A minibinder against a Streptosporangiaceae mRNA interferase

The starting design is a helical minibinder of 64 residues that lays its second helix across a largely nonpolar surface of an mRNA interferase from Streptosporangiaceae. All structures and binding outcomes here are predicted, and none is measured.

Target sequence: MRIVHGDVWLTDFGQPLGREQGGLRPIVILSGPALNDVPAGLVLAAPVTTTDRGWPSHVEIGPEAGLDKPSWAMVEQFRSLSVRRLRHRIGSVDEQALARMGGALRHLMRP

Starting binder sequence: MSAVEYVSKAALKEPDDPFILAQLFALAKQSEENYEEIKKLLKEAKNKKVGKELLEAVENFLAQ

Along that helix, binder F19 sits in a hydrophobic pocket, while P18, L21, A22, Q23, F25 and A26 cover the surface around it. Binder Y6 and V7 in the first helix, D16 in a loop and F61 in the fourth helix complete the interface. Each variant mutates the reference, the best binder so far.

The first variant changes Y to A at position 6, which rests on target V38, and K to R at position 43, which has no lasting target contact. Taken together, the mutations appear to favor predicted binding. Alanine still reaches V38, so the ring may be dispensable, though neither mutation can be credited separately. Both enter the reference.

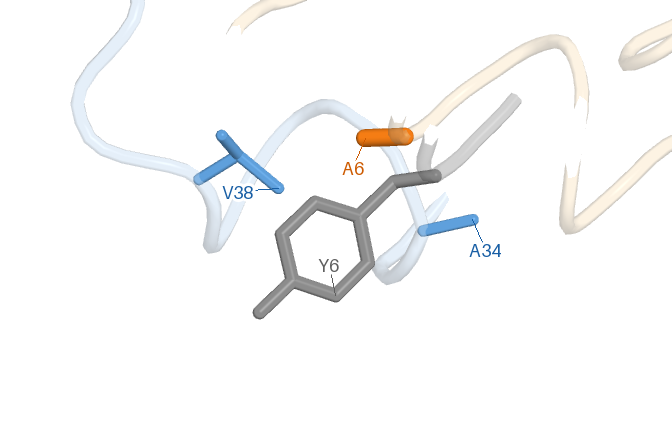
Y to A at position 6 near target A34 and V38, with the old side chain gray, the new one orange and target residues blue. Throughout, dashed lines are the polar contacts of just the one model drawn; only those that persist from model to model count as bonds in the text.

Binder A22 lies against target F78, L105 and M109. As a result of A to W at position 22, much predicted affinity is lost. No reliable binding arrangement emerges, probably because an indole cannot fit where a methyl group sat.

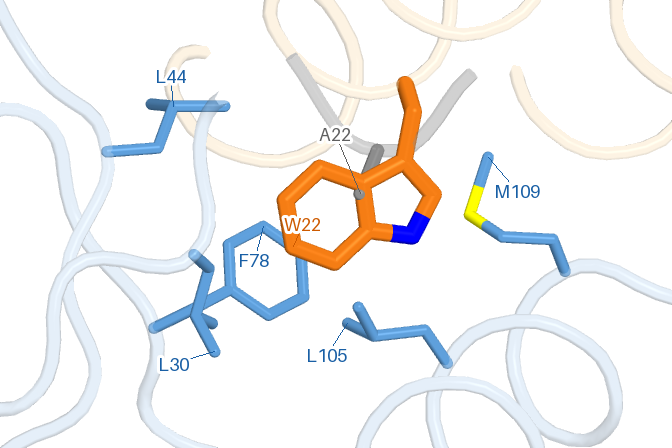
A to W at position 22, with target F78, L105 and M109.

F to I at position 25 replaces a ring that leans on target M109. Set against the reference, this variant comes out ahead in modelled affinity and is carried forward. Isoleucine touches both target F78 and M109, and binder F61 also reaches M109, although binder A26 leaves F78. The smaller, branched side chain may let these nonpolar surfaces nest more closely.

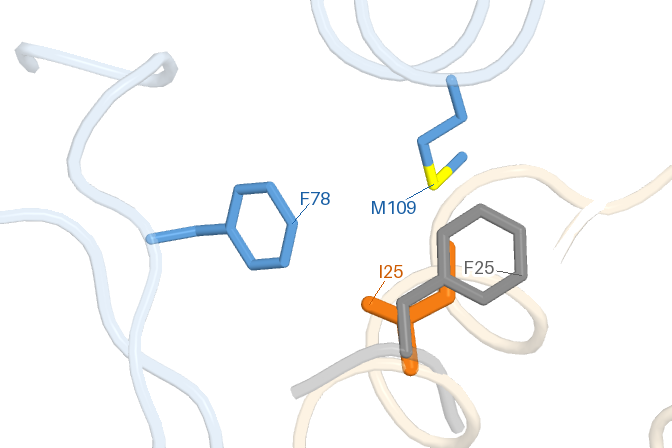
F to I at position 25, with target F78 and M109.

Next, Q to Y at position 23 accompanies Q to W at position 30. Binder Q23 contacts target S31, L35 and L44, while Q30 grazes target L42 and S80. Together, the mutations appear to strongly disfavor predicted binding. Tyrosine adds contacts, including a hydrogen bond to the target L42 backbone, and tryptophan only brushes S80. The contacts do not explain the loss.

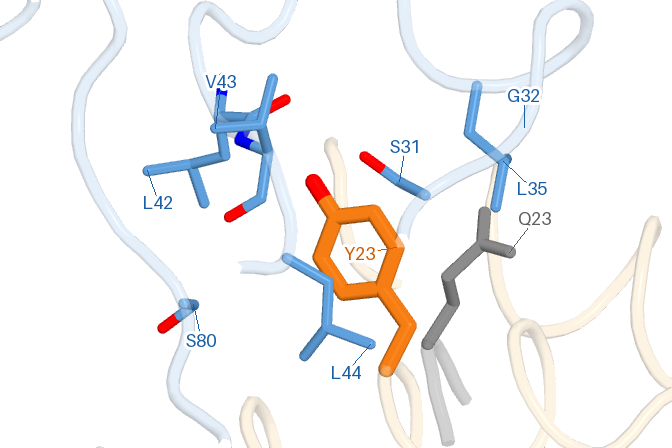
Q to Y at position 23, with target S31, L35, L42 and L44.

Binder F19 is surrounded by target H5, L30, L98, M101, G102 and L105. With F to Y at position 19 and Q to E at position 23, expected affinity falls sharply. Tyrosine loses L98, M101 and G102, while glutamate hydrogen-bonds to target S80. The nonpolar pocket may have no place for a hydroxyl.

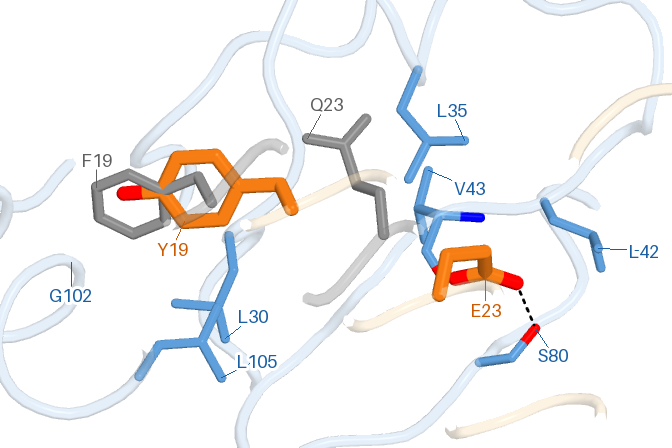
F to Y at position 19 and Q to E at position 23, with target L30, L35, S80 and L105.

The same sites then receive F to H at position 19 and Q to L at position 23. Computed affinity comes out far behind the reference. The binder shifts, with histidine hydrogen-bonding to the target L30 backbone and leucine meeting target L35, L42, L44 and S80. Histidine gives up most of the pocket contacts, a plausible cause, though leucine may contribute.

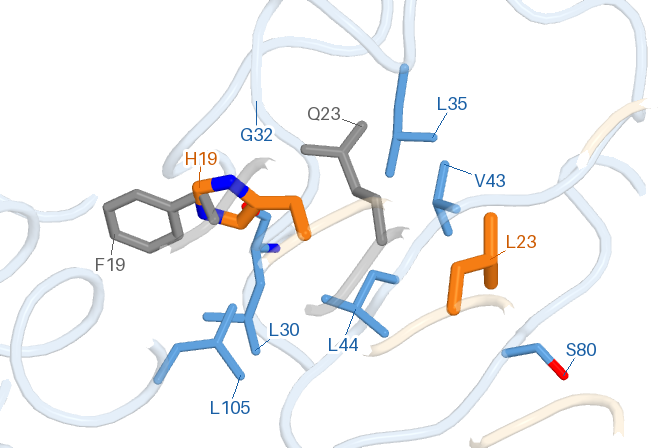
F to H at position 19 and Q to L at position 23, with target L30, L35, L44 and L105.

Binder P18, near the start of the second helix, touches target G102 and R106. Taken on its own, P to D at position 18 appears to weaken predicted binding greatly. Aspartate keeps both neighbors but forms no salt bridge with the arginine. Proline's rigid, nonpolar ring may be what matters.

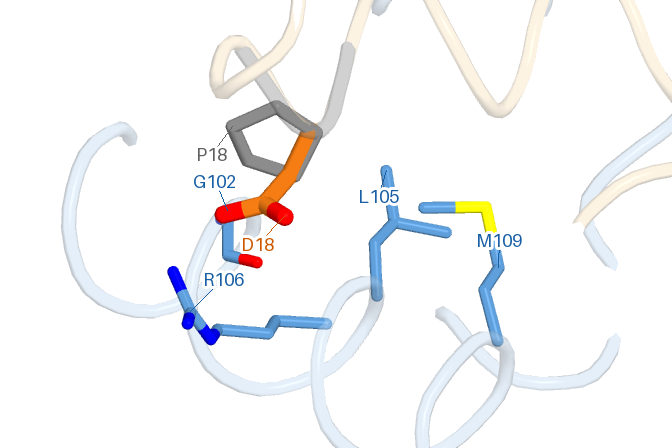
P to D at position 18, with target G102 and R106.

V to F at position 7 enlarges a residue on target A34 and L35, and A to L at position 22 enlarges the methyl facing target L105. As a result, modelled affinity drops steeply. The binder finds no dependable placement, consistent with crowding at position 22, although the phenylalanine could also interfere.

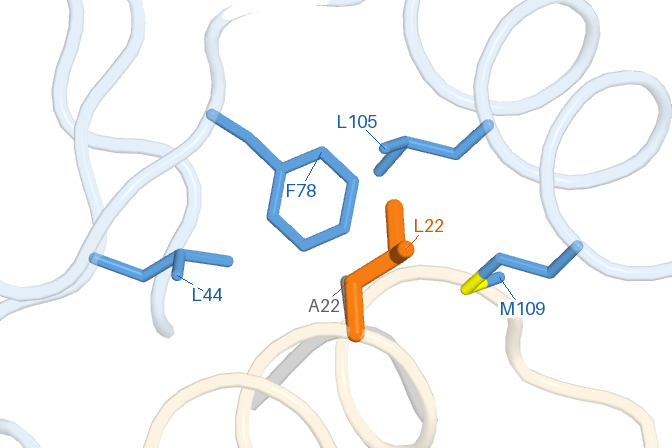
A to L at position 22, laid onto the reference pose, with target F78, L105 and M109.

Another variant combines I to M at position 25, against target F78 and M109, with A to K at position 26, which skims target L44 and S80. Its predicted affinity trails the reference by a wide margin. The bound geometry is uncertain, but a long, charged lysine may be hard to accommodate, and methionine may lose isoleucine's fit.

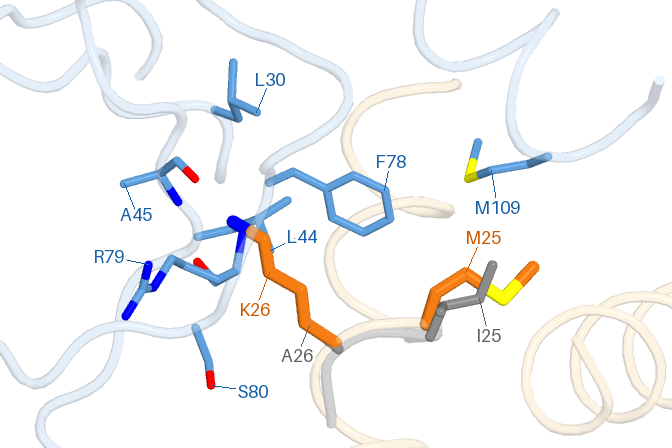
I to M at position 25 and A to K at position 26, laid onto the reference pose, with target L44, F78, S80 and M109.

P to T at position 18 removes the ring beside target G102 and R106. By itself, it appears to strongly disfavor modelled binding. The binder moves, threonine meets target L105, R106 and M109, and binder F19 loses target L98. Proline may help hold the helix so that F19 seats fully.

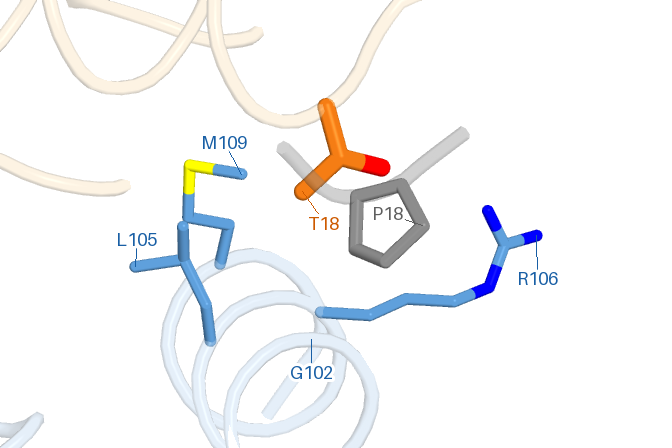
P to T at position 18, with target G102, L105, R106 and M109.

Q to E at position 23, now alone, puts a charge beside target S31, L35 and L44. Predicted affinity is neither gained nor lost, and the reference keeps glutamine. Glutamate, similar in shape, preserves those contacts and hydrogen-bonds to the target G32 backbone. This points to tyrosine at position 19 as the main liability in their earlier pairing.

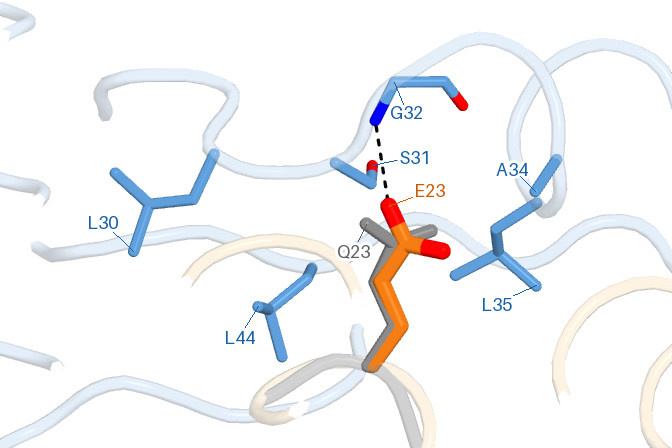
Q to E at position 23, with target S31, G32, L35 and L44.

Binder D16 hydrogen-bonds through its backbone to target R106, and binder L21 rests on target M109. With D to G at position 16 and L to M at position 21, computed affinity comes out behind the reference. Both contacts persist, but binder A22 loses M109. Added flexibility from either mutation could be responsible.

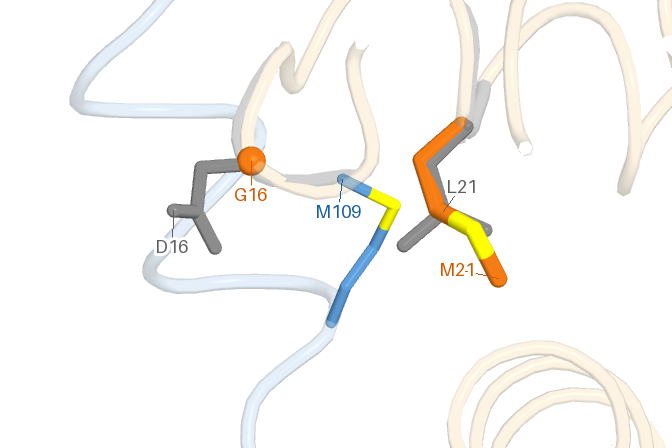
L to M at position 21 and D to G at position 16, with target M109.

D to G at position 16 is next paired with A to F at position 6, where alanine lightly touches target A34 and V38. The pair appears to disfavor predicted binding. Phenylalanine lies on V38, and the backbone bond to target R106 survives. A looser glycine loop could explain both this loss and the previous one, but that mutation is never tested alone.

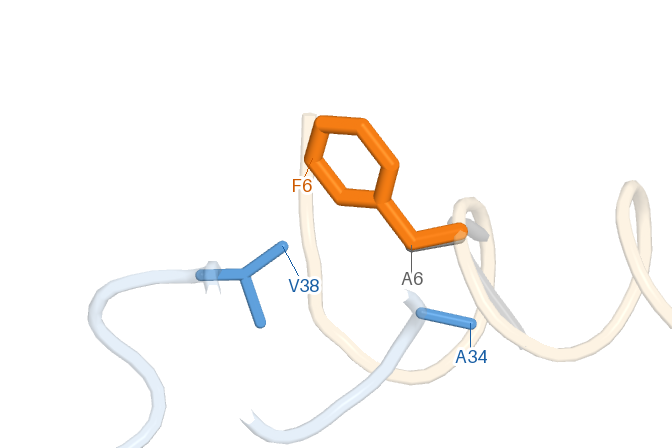
A to F at position 6, with target A34 and V38.

L to V at position 21 and A to W at position 22 alter neighbors that both touch target M109. As a result, much of the expected affinity is lost. No convincing complex forms in the model, and the tryptophan, which does the same alone, is probably enough to explain it.

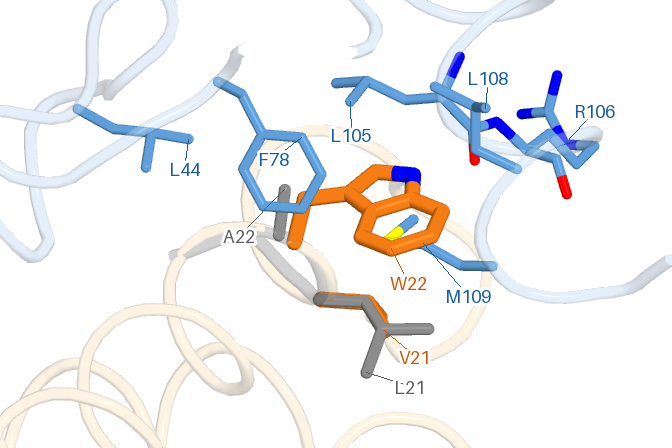
A to W at position 22 and L to V at position 21, laid onto the reference pose, with target F78, L105 and M109.

Q to E at position 23, beside target L35 and L44, returns with K to Y at position 29, which has no stable target partner. Modelled affinity comes out even, leaving the reference unchanged. Glutamate again bonds to the target G32 backbone, and tyrosine makes no persistent contact, which probably explains its lack of effect.

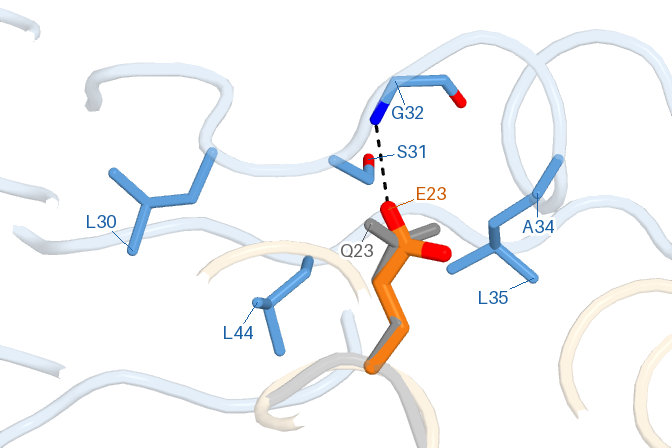
Q to E at position 23, with target S31, G32, L35 and L44.

L to D at position 21, on target M109, comes with Q to Y at position 30, at the fringe of target L42 and S80. In combination, they appear to disfavor computed binding. The partners are unchanged, but a carboxylate is likely a poorer match than leucine for the nonpolar methionine.

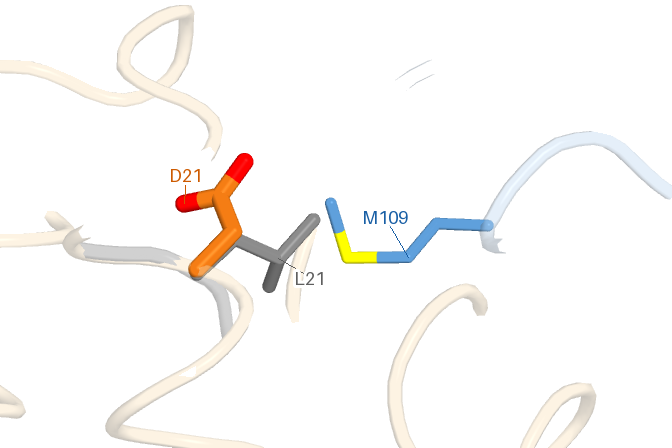
L to D at position 21, with target M109.

A to N at position 6, just within reach of target A34 and V38, is joined by N to S at position 60, which lacks a steady contact. Predicted affinity neither rises nor falls, and neither mutation is kept. Asparagine engages both target residues and hydrogen-bonds to the A34 backbone, perhaps only repaying the cost of shedding water.

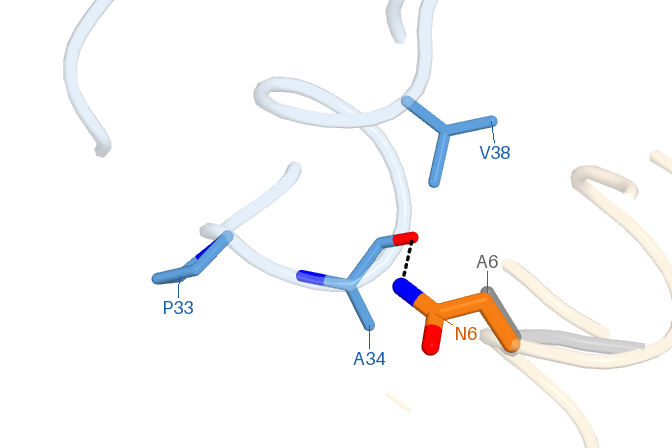
A to N at position 6, with target A34 and V38.

A to Y at position 22 replaces the methyl against target F78, L105 and M109. This variant's expected affinity comes out far behind the reference. Tyrosine trades F78 for target L44, the binder shifts, and binder V7 leaves target A34 and L35. As with tryptophan, the site seems too tight for a ring.

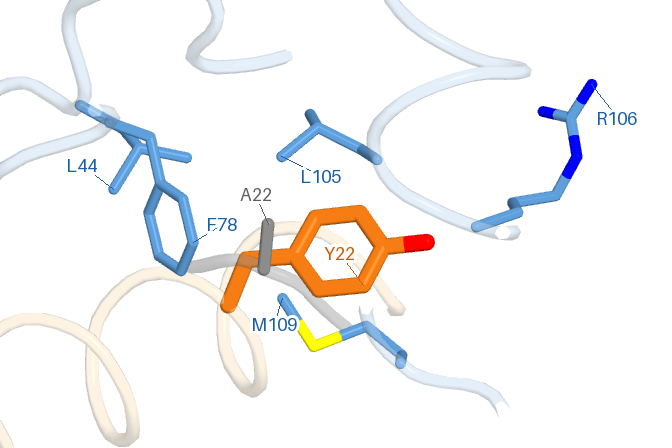
A to Y at position 22, with target L44, F78, L105 and M109.

The best design overall carries Y to A at position 6, F to I at position 25 and K to R at position 43. It is predicted to bind far better than the start, with a confidently modelled interface.

Final binder sequence: MSAVEAVSKAALKEPDDPFILAQLIALAKQSEENYEEIKKLLREAKNKKVGKELLEAVENFLAQ

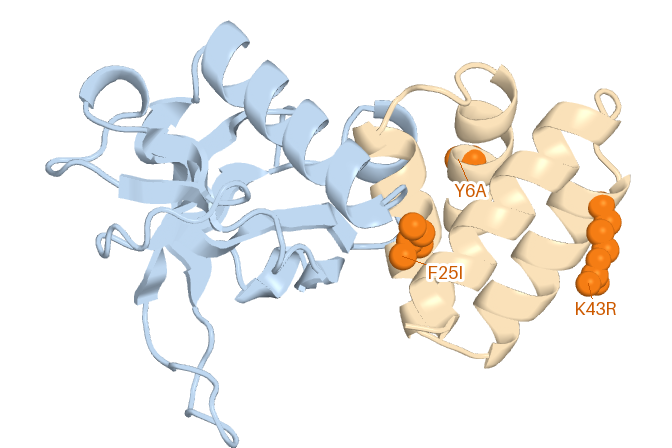
The final complex, with the target pale blue, the binder pale orange and side chains that differ from the start as orange spheres.

The predictions favor a closely fitted, mostly nonpolar second helix. On the binder, that means proline at 18, phenylalanine in the pocket at 19, alanine at 22, and isoleucine at 25 against target F78 and M109, supported by binder V7, L21 and F61. Position 23 accepts glutamine or glutamate, and position 6 alanine or asparagine.

The clearest things to avoid are bulk at position 22 and replacing the proline at 18. Paired mutations also argue, less directly, against polar rings at 19, glycine at 16, charge at 21 or 26, and tyrosine at 23. No variant that adds a hydrogen bond improves predicted binding, so this surface seems chiefly to reward nonpolar side chains of the size it can hold.